# A minibinder against a LuxR-family response regulator

The surface covered by this binder is a patch of helices and connecting loops, where aliphatic and aromatic side chains lie among charged ones. It belongs to a LuxR-family two-component transcriptional regulator from Chitinophagaceae, and the sequence used may represent only one domain of that protein.

Target sequence: MPDTRYIAIVDDHTMFRKGLAALVNLFPRYEVLFQASDGREMIERLKYQRLPDIILLDVTMPRMDGYEAAEWLRQHQPDIHVLALSTMESEIAIIKMIRHGAKGYILKDAEPEELKLAFDEVCSRGFFFNDLVTRKVMQSISQLVNENSPLHALVKLSQRELEFIRRACSEKSYQEIAKEMFVSERTVDGYREALFRKLNVSTRVGLVLYAVKHNLVVI

Starting binder, 64 residues: MKVIVTKNVSKIVDTKRDAAIVVYKILNETGGDINAELKELEVEEKDGKYYVEAEMNVVVEVEQ

Here is the predicted structure of the unmutated complex.
Amino acid sequence: MPDTRYIAIVDDHTMFRKGLAALVNLFPRYEVLFQASDGREMIERLKYQRLPDIILLDVTMPRMDGYEAAEWLRQHQPDIHVLALSTMESEIAIIKMIRHGAKGYILKDAEPEELKLAFDEVCSRGFFFNDLVTRKVMQSISQLVNENSPLHALVKLSQRELEFIRRACSEKSYQEIAKEMFVSERTVDGYREALFRKLNVSTRVGLVLYAVKHNLVVI
Amino acid sequence: MKVIVTKNVSKIVDTKRDAAIVVYKILNETGGDINAELKELEVEEKDGKYYVEAEMNVVVEVEQ
């Protein structure tokens, strides 16, 4: 009998996470080792439990997002296979998770059979690259090396900078945005200044037009 | 003193998926290290194979 493989699930959506754990525990030879609601809790559990073989890692989480968590794992626990879980098909999200060490990227609406296949392939081959990931990686090649391309700049943006962009595409004042993001107005000023520099825009209107043009928001 | 060192990768693989995996490894090497910059990355399909070529510039601190 092959040995049991251990899975950890890191996702801030409680009902989804618990349902996913129940599903995974139905897979032969797989068992959920622990669940965590964010990257900080994940790190704490890794200190006091055996290491999982695979971590299913949500991309969008509070306090420590999926990109930060993936990077920490790449640096501190490189033998653990990270599989990203997301509702997003965006080229940016996929490429960023890959750059931070994810071995695969799975949509949260994927069929259970795809998740099982992903576990099997990651354990046997070290990667699960479905048609989505393969296509996005291959399509992005020229943009990733072009310093003037939007993709080149966008993959270097933090999740907090991306969240700021989405909220700035509204009628909200910067003070209201700071309140919603639980940061100071000084911090929001920092996001704005960094984004104006990185994206080569000079006004909030310019930032909004950039975001719409590159599909960072839905109006 | 900081100097730039050029690193090159050349791989031939049989499938588009395997080419994407090679590209993934290259992106991963440059994704978390601010001292590494991807300069060139090309994938060419020829005669049923995929040729992956990459050039990265790595900034290295030299003692003195």

All structures and binding effects described here come from computational models, and none is an experimental observation. Each variant carries two replacements in the binder and is compared with the template, the best design up to that point. The first template is the starting binder, which the model cannot place reliably on the target.

(1) Y24W and N28R put larger side chains at two positions in the binder's first helix. Neither original residue has contacts that can be assigned. The predicted affinity of the variant, set against the template, comes out behind. Its placement is also uncertain, so no particular interaction accounts for the loss.

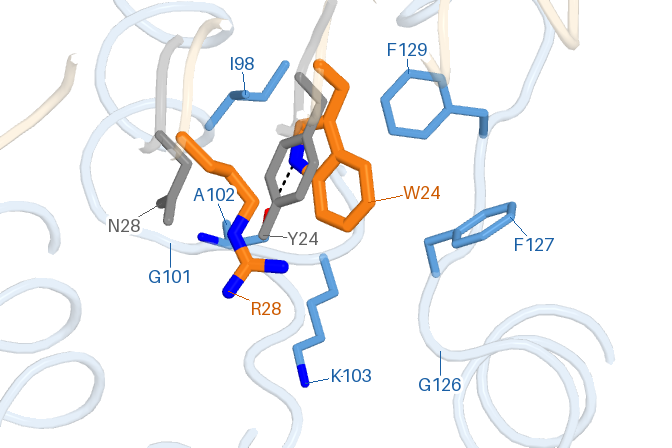
Y24W and N28R with target I98, G101, K103, F127 and F129; in the close-ups, old side chains are gray, new ones orange and target residues blue. Throughout, dashed lines are the polar contacts of just the one model drawn; the text goes by what most predictions agree on, which may be fewer bonds.

(2) K16Y in the first helix and L41W in the second strand introduce aromatic rings in place of residues with no known partners. In the model, the variant performs on par with the template. It finds no definite seat on the target, and the starting binder stays.

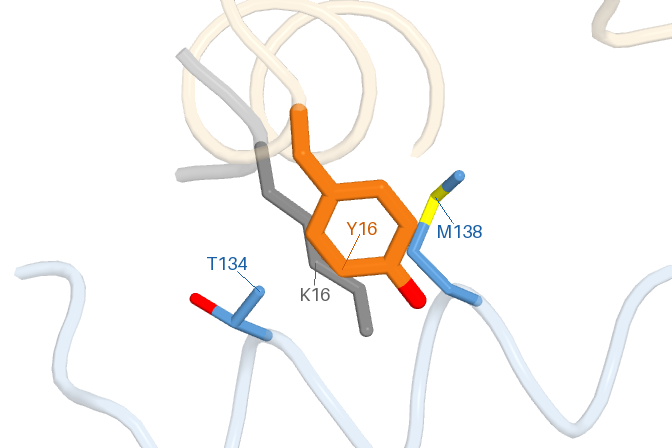
K16Y with target T134 and M138.

(3) R17N removes a positive charge from the helix, and E37D shortens an acid in the second strand, again without known contacts. The variant is predicted to bind about as strongly as the template and is set aside. With both binders poorly placed, the tie says little about either position.

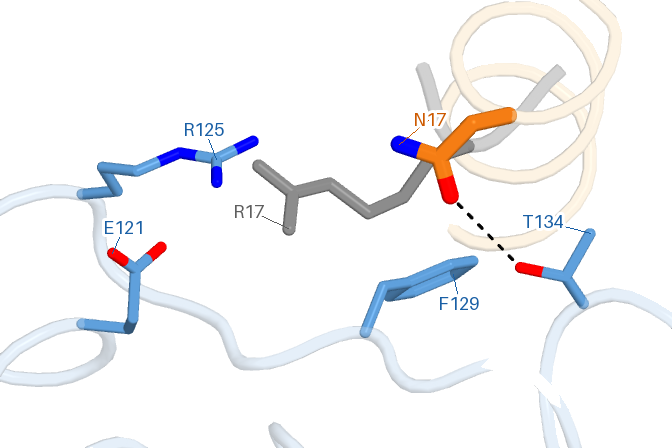
R17N with target E121, R125, F129 and T134.

(4) L41K and V43M replace two branched hydrophobic residues of the second strand, whose partners are still undefined. The variant's computed affinity falls behind the template's. No reliable complex emerges, although a charge at position 41 could be costly if this side of the strand faces a nonpolar surface.

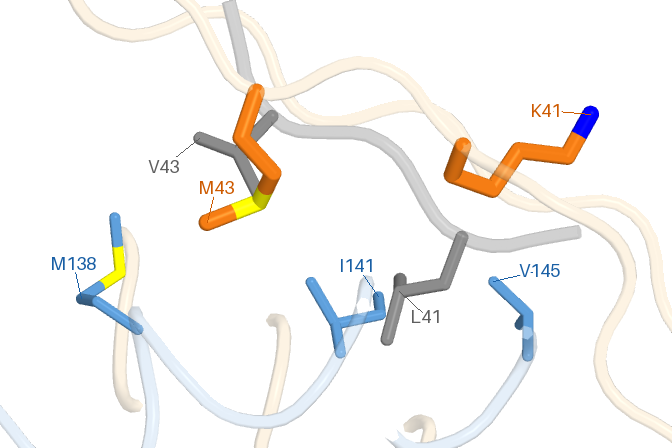
V43M and L41K with target M138, I141 and V145.

(5) D18E lengthens an acid and A19V enlarges a small hydrophobic residue, at neighboring helix positions with no assigned contacts. The variant is predicted to perform better than the template, and both replacements are carried forward. The binder now has a defined position, with V19 against target M138 and E18 making no persistent contact. Valine plausibly gives the flexible methionine more surface to rest on, though the pair is tested only together.

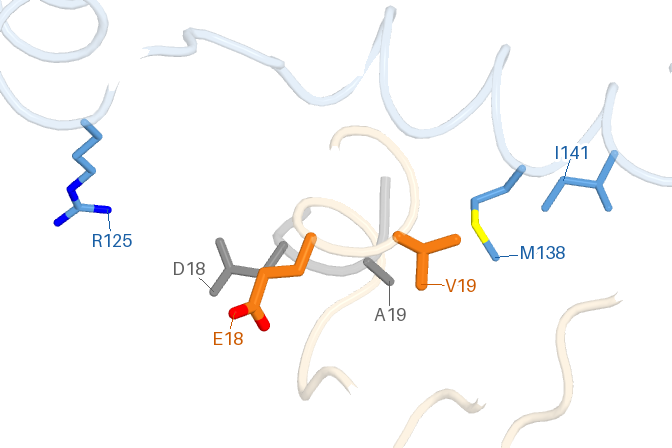
A19V and D18E with target R125, M138 and I141.

(6) R17M replaces an arginine that hydrogen-bonds to the backbone of target F129, and E40Y replaces a glutamate that grazes target V145. The model suggests that the variant binds less strongly than the template. Its position becomes uncertain again. Methionine has much of arginine's length but cannot donate a hydrogen bond, which may be part of the cause.

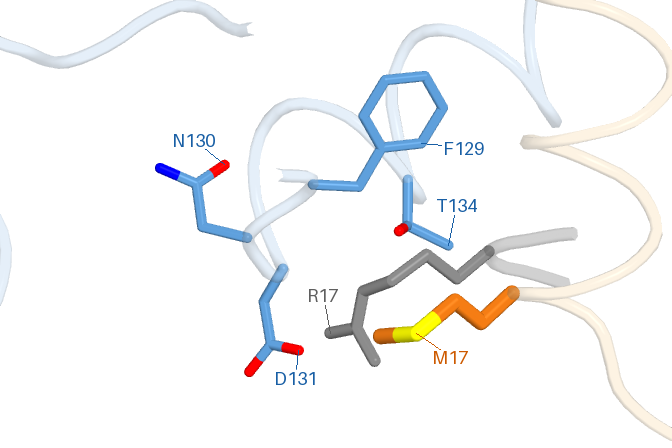
R17M with target F129, N130, D131 and T134.

(7) K16I changes a lysine lying against target M138, and G32R changes a loop glycine in light contact with target R99. In predicted affinity, the variant comes out far behind the template, and it cannot be placed reliably. A second arginine near R99 could be repelled, and the loop may need glycine's conformational freedom, but the isoleucine could also contribute.

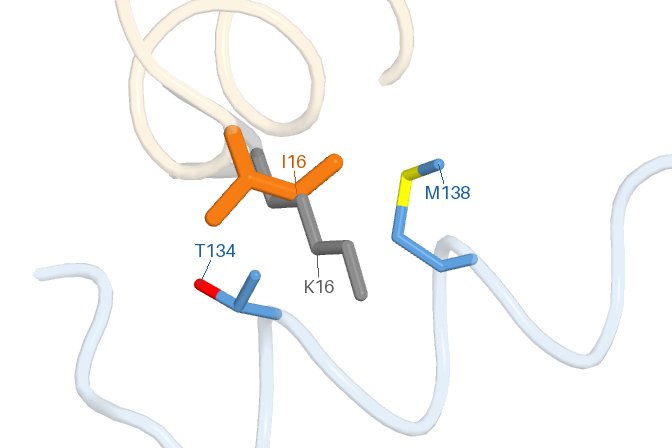
K16I with target T134 and M138.

(8) K16E reverses the charge of the residue touching target M138, while E18D restores the original aspartate at a position with no steady partner. The modelled variant performs better than the template and takes its place. E16 still lies against M138, and D18 has no lasting contact, so the contacts do not explain the gain. The result does indicate that V19 can serve without E18 beside it.

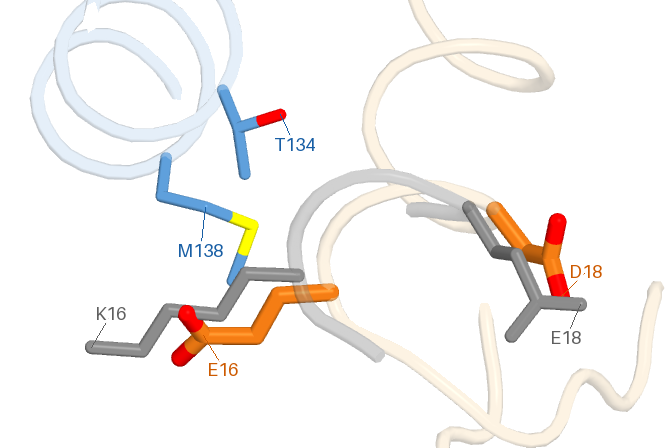
K16E and E18D with target T134 and M138.

(9) R17F is paired with E40V. In this template, binder R17 forms a salt bridge with target E121 and a hydrogen bond to the F127 backbone, while lying near the like charge of R125; binder E40 only brushes V145. The variant is expected to bind far less strongly than the template. It has no well-defined position, perhaps because phenylalanine can supply neither of arginine's polar interactions.

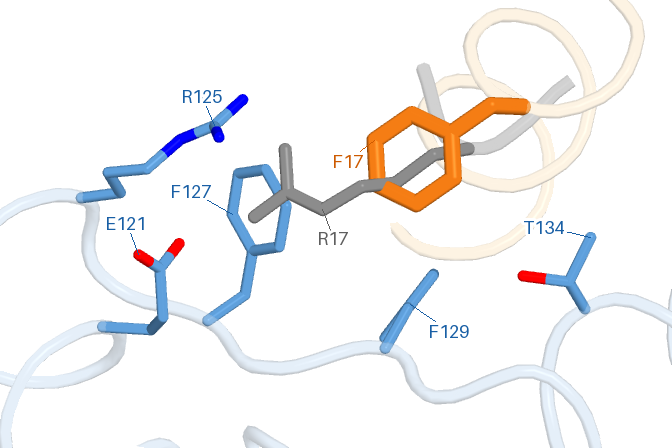
R17F with target E121, R125, F127, F129 and T134.

(10) Y24G removes a ring that contacts target I98, G101, K103, F127 and F129, along with a hydrogen bond to the G101 backbone. K39T shortens a strand residue at the edge of target V145. The variant's predicted affinity comes out far ahead, and it becomes the template. G24 only skims I98, F127 and F129, and T39 remains marginal. Elsewhere, however, binder A20 reaches target T134, L27 reaches I98 and N28 reaches G101. The likely reading, with K39T not separately tested, is that tyrosine holds the helix off the surface and glycine lets it settle. A side chain with many contacts can still obstruct a better fit.

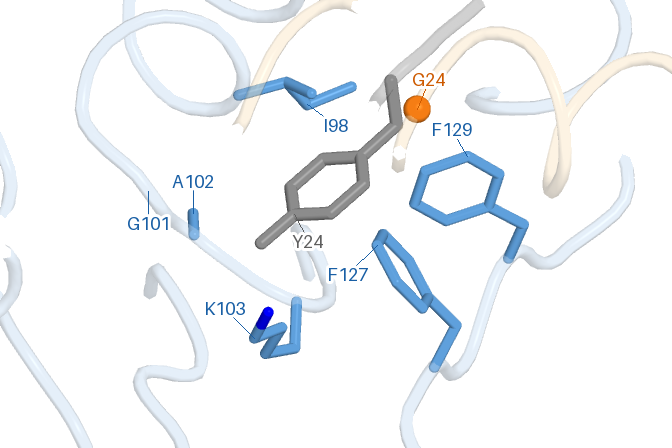
Y24G with target I98, G101, K103, F127 and F129.

(11) L27V shortens a leucine nestled among target I95, I98, R99 and L144, and L41W enlarges one resting on target I141. The variant is computed to perform far worse than the template. V27 no longer reaches I95, while W41 adds L144. The binder moves, bringing its K2 and I4 against target L154, and I4 against L151, but losing the backbone hydrogen bond from G32 to target R99 and the contact of L38 with V145. An underfilled site at 27, excess bulk at 41, or both may displace it.

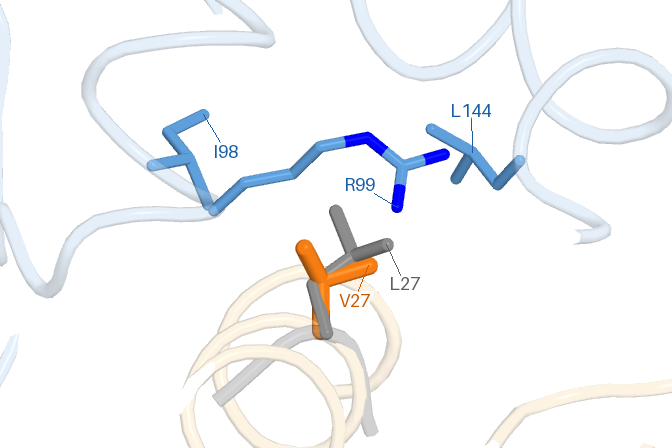
L27V with target I98, R99 and L144, the old binder superimposed on the new position.

(12) K25R replaces a helix lysine touching target F127, and I34T replaces a loop isoleucine touching target R74. The prediction is that the variant binds more strongly than the template, and both replacements are kept. Each new residue retains its partner, and the backbone of binder D33 gains a hydrogen bond to target Q75. Threonine may suit this polar margin better, and arginine's flat end may suit the phenylalanine ring, but their shares cannot be separated.

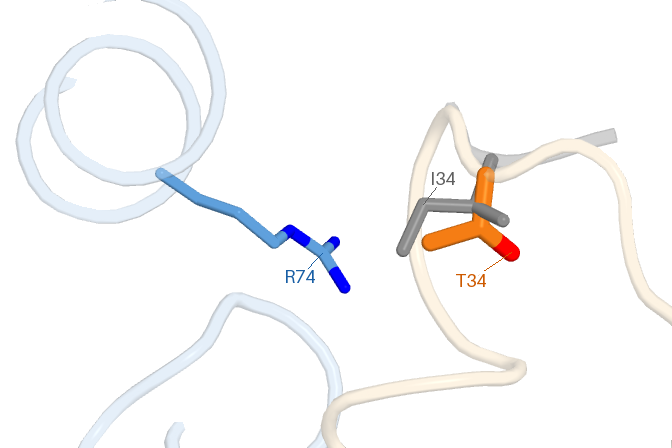
I34T with target R74.

(13) A20G removes a methyl group that meets target F129, T134 and V137. L27F puts a ring in place of the leucine among target I95, I98, R99 and L144. The variant's modelled affinity lies far behind the template's, and its placement is lost. Glycine may leave a gap and loosen the helix, while phenylalanine may be too broad for the leucine's site.

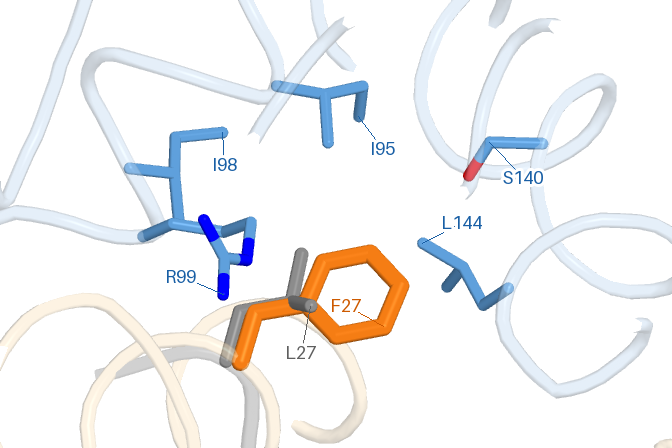
L27F with target I95, I98, R99 and L144, the variant superimposed on the template's position.

(14) E16K returns lysine to the position against target M138. D33G replaces an aspartate that rests on target E71, despite their like charges, and whose backbone hydrogen-bonds to E71 and Q75. The variant is predicted to perform worse than the template. The binder shifts, leaving K16 only glancing contacts with T134 and M138, and G33 with E71 and Q75. The hydrogen bond to target R74 passes from binder G31 to G32. Any relief of repulsion seems outweighed by the poorer fit, and the result agrees with the preference for E16 suggested by variant 8.

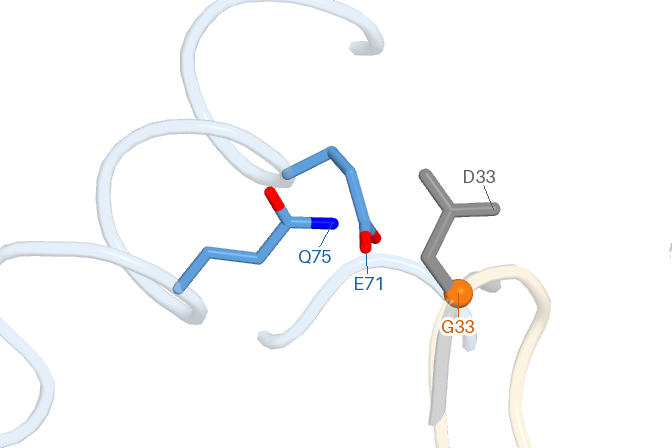
D33G with target E71 and Q75, the old binder superimposed on the new position.

(15) A20I enlarges the alanine facing target F129, T134 and V137. N28R replaces an asparagine that touches target G101 and F127 and hydrogen-bonds to K103, to the backbones of I98 and A102, and through its own backbone to R74. In the model, the variant binds far less strongly than the template. I20 adds I98, and R28 bonds to the I98 and R99 backbones but sits near the positive R74, without its A102 and K103 bonds. Despite some new contacts along the helix, binder V23 loses target V137 and I141, and R25 loses F127. The added bulk probably disturbs the close seating of the helix.

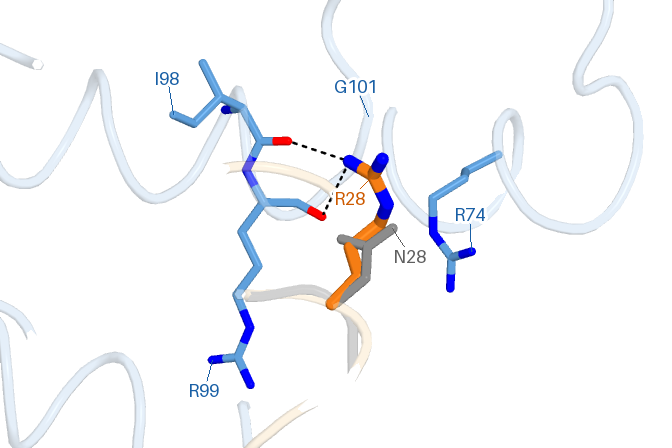
N28R with target R74, I98, R99 and G101, the old binder superimposed on the new position.

(16) R17E reverses the charge of an arginine that now bonds to the target F129 backbone and forms a salt bridge with D131. L41F enlarges the leucine on target I141. The variant comes out far behind the template in computed affinity. E17 merely grazes T134, F41 stays on I141, and binder I21 loses F129. A new salt bridge from binder E37 to target K156 does not compensate. An acid facing D131 and a backbone carbonyl is a likely source of the loss.

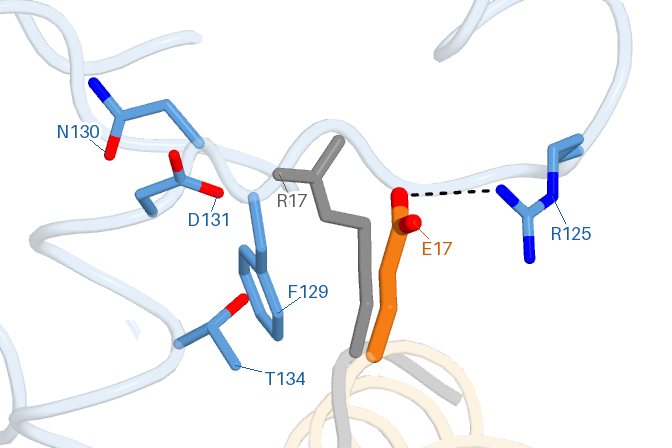
R17E with target R125, F129, D131 and T134.

(17) I21Q and L27N put amides in place of hydrophobic side chains, the first lying on target F127 and F129, the second among I95, I98, R99 and L144. The variant's predicted performance is far worse than the template's, and no dependable complex forms. These largely nonpolar sites probably cannot repay an amide for the water it gives up.

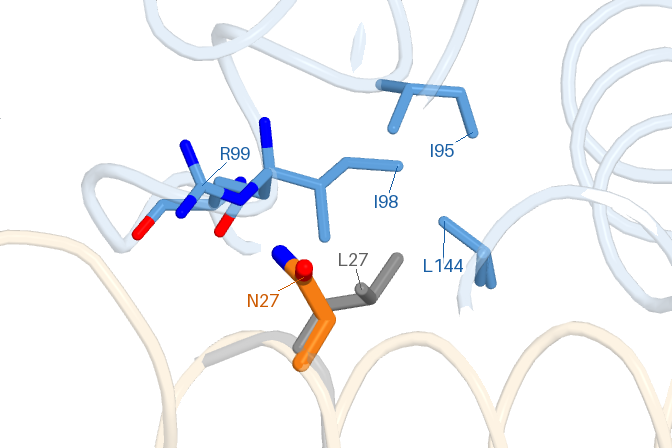
L27N with target I95, I98, R99 and L144, the variant superimposed on the template's position.

(18) R17M again removes the arginine bound to target F129 and D131, this time with D18E, at a position just within reach of target R125. The variant is expected to bind less strongly than the template. M17 only brushes R125, F129 and T134, E18 stays peripheral, and the bond from the binder D33 backbone to target Q75 disappears. Since D18E accompanies a gain in variant 5, the missing polar interactions of arginine are the likelier cause.

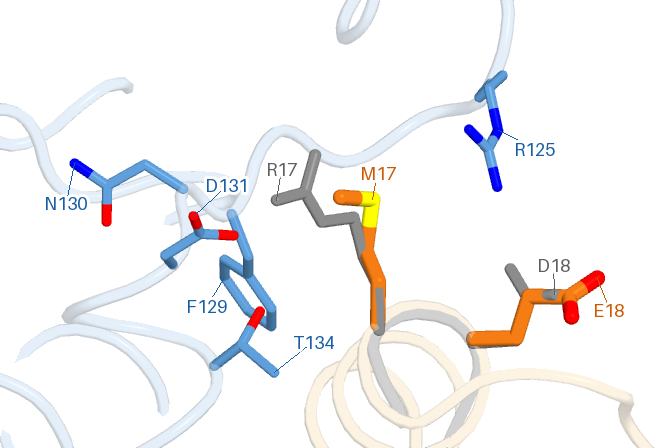
R17M and D18E with target R125, F129, D131 and T134.

The best design overall is variant 12, which carries K16E, A19V, Y24G, K25R, I34T and K39T. It is predicted to bind far better than the starting binder, through a confidently modelled interface.

Final binder: MKVIVTKNVSKIVDTERDVAIVVGRILNETGGDTNAELTELEVEEKDGKYYVEAEMNVVVEVEQ

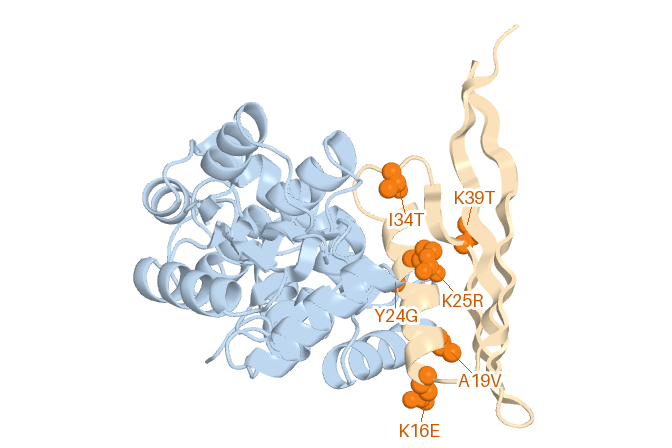
The final complex, with the target pale blue, the binder pale orange and side chains that differ from the start shown as orange spheres.

The predictions favor a helix that lies close against this target, although paired replacements make each preference an inference. Small residues permit that approach: glycine at binder position 24, and alanine at 20 against target F129, T134 and V137. Around them, aliphatic side chains cover the nonpolar surface, with V19 on target M138, I21 on F127 and F129, V23 on V137 and I141, and L27 among I95, I98, R99 and L144. The strand adds L38 on target V145, and L41 and V43 on I141.

Polar groups secure the margins. The models favor arginine at binder position 17 for target D131 and the F129 backbone, and asparagine at 28 for K103 and the I98 and A102 backbones. The binder loop from G31 to D33 uses its own backbone to bond to target R74, R99, E71 and Q75, and is best left intact. E16, R25 and T34 are favored more tentatively. The changes to avoid, on these predictions, are a ring at 24, any departure from alanine at 20 or leucine at 27, arginine at 28 or 32, an aromatic or charged residue at 41, and a nonpolar or acidic residue at 17.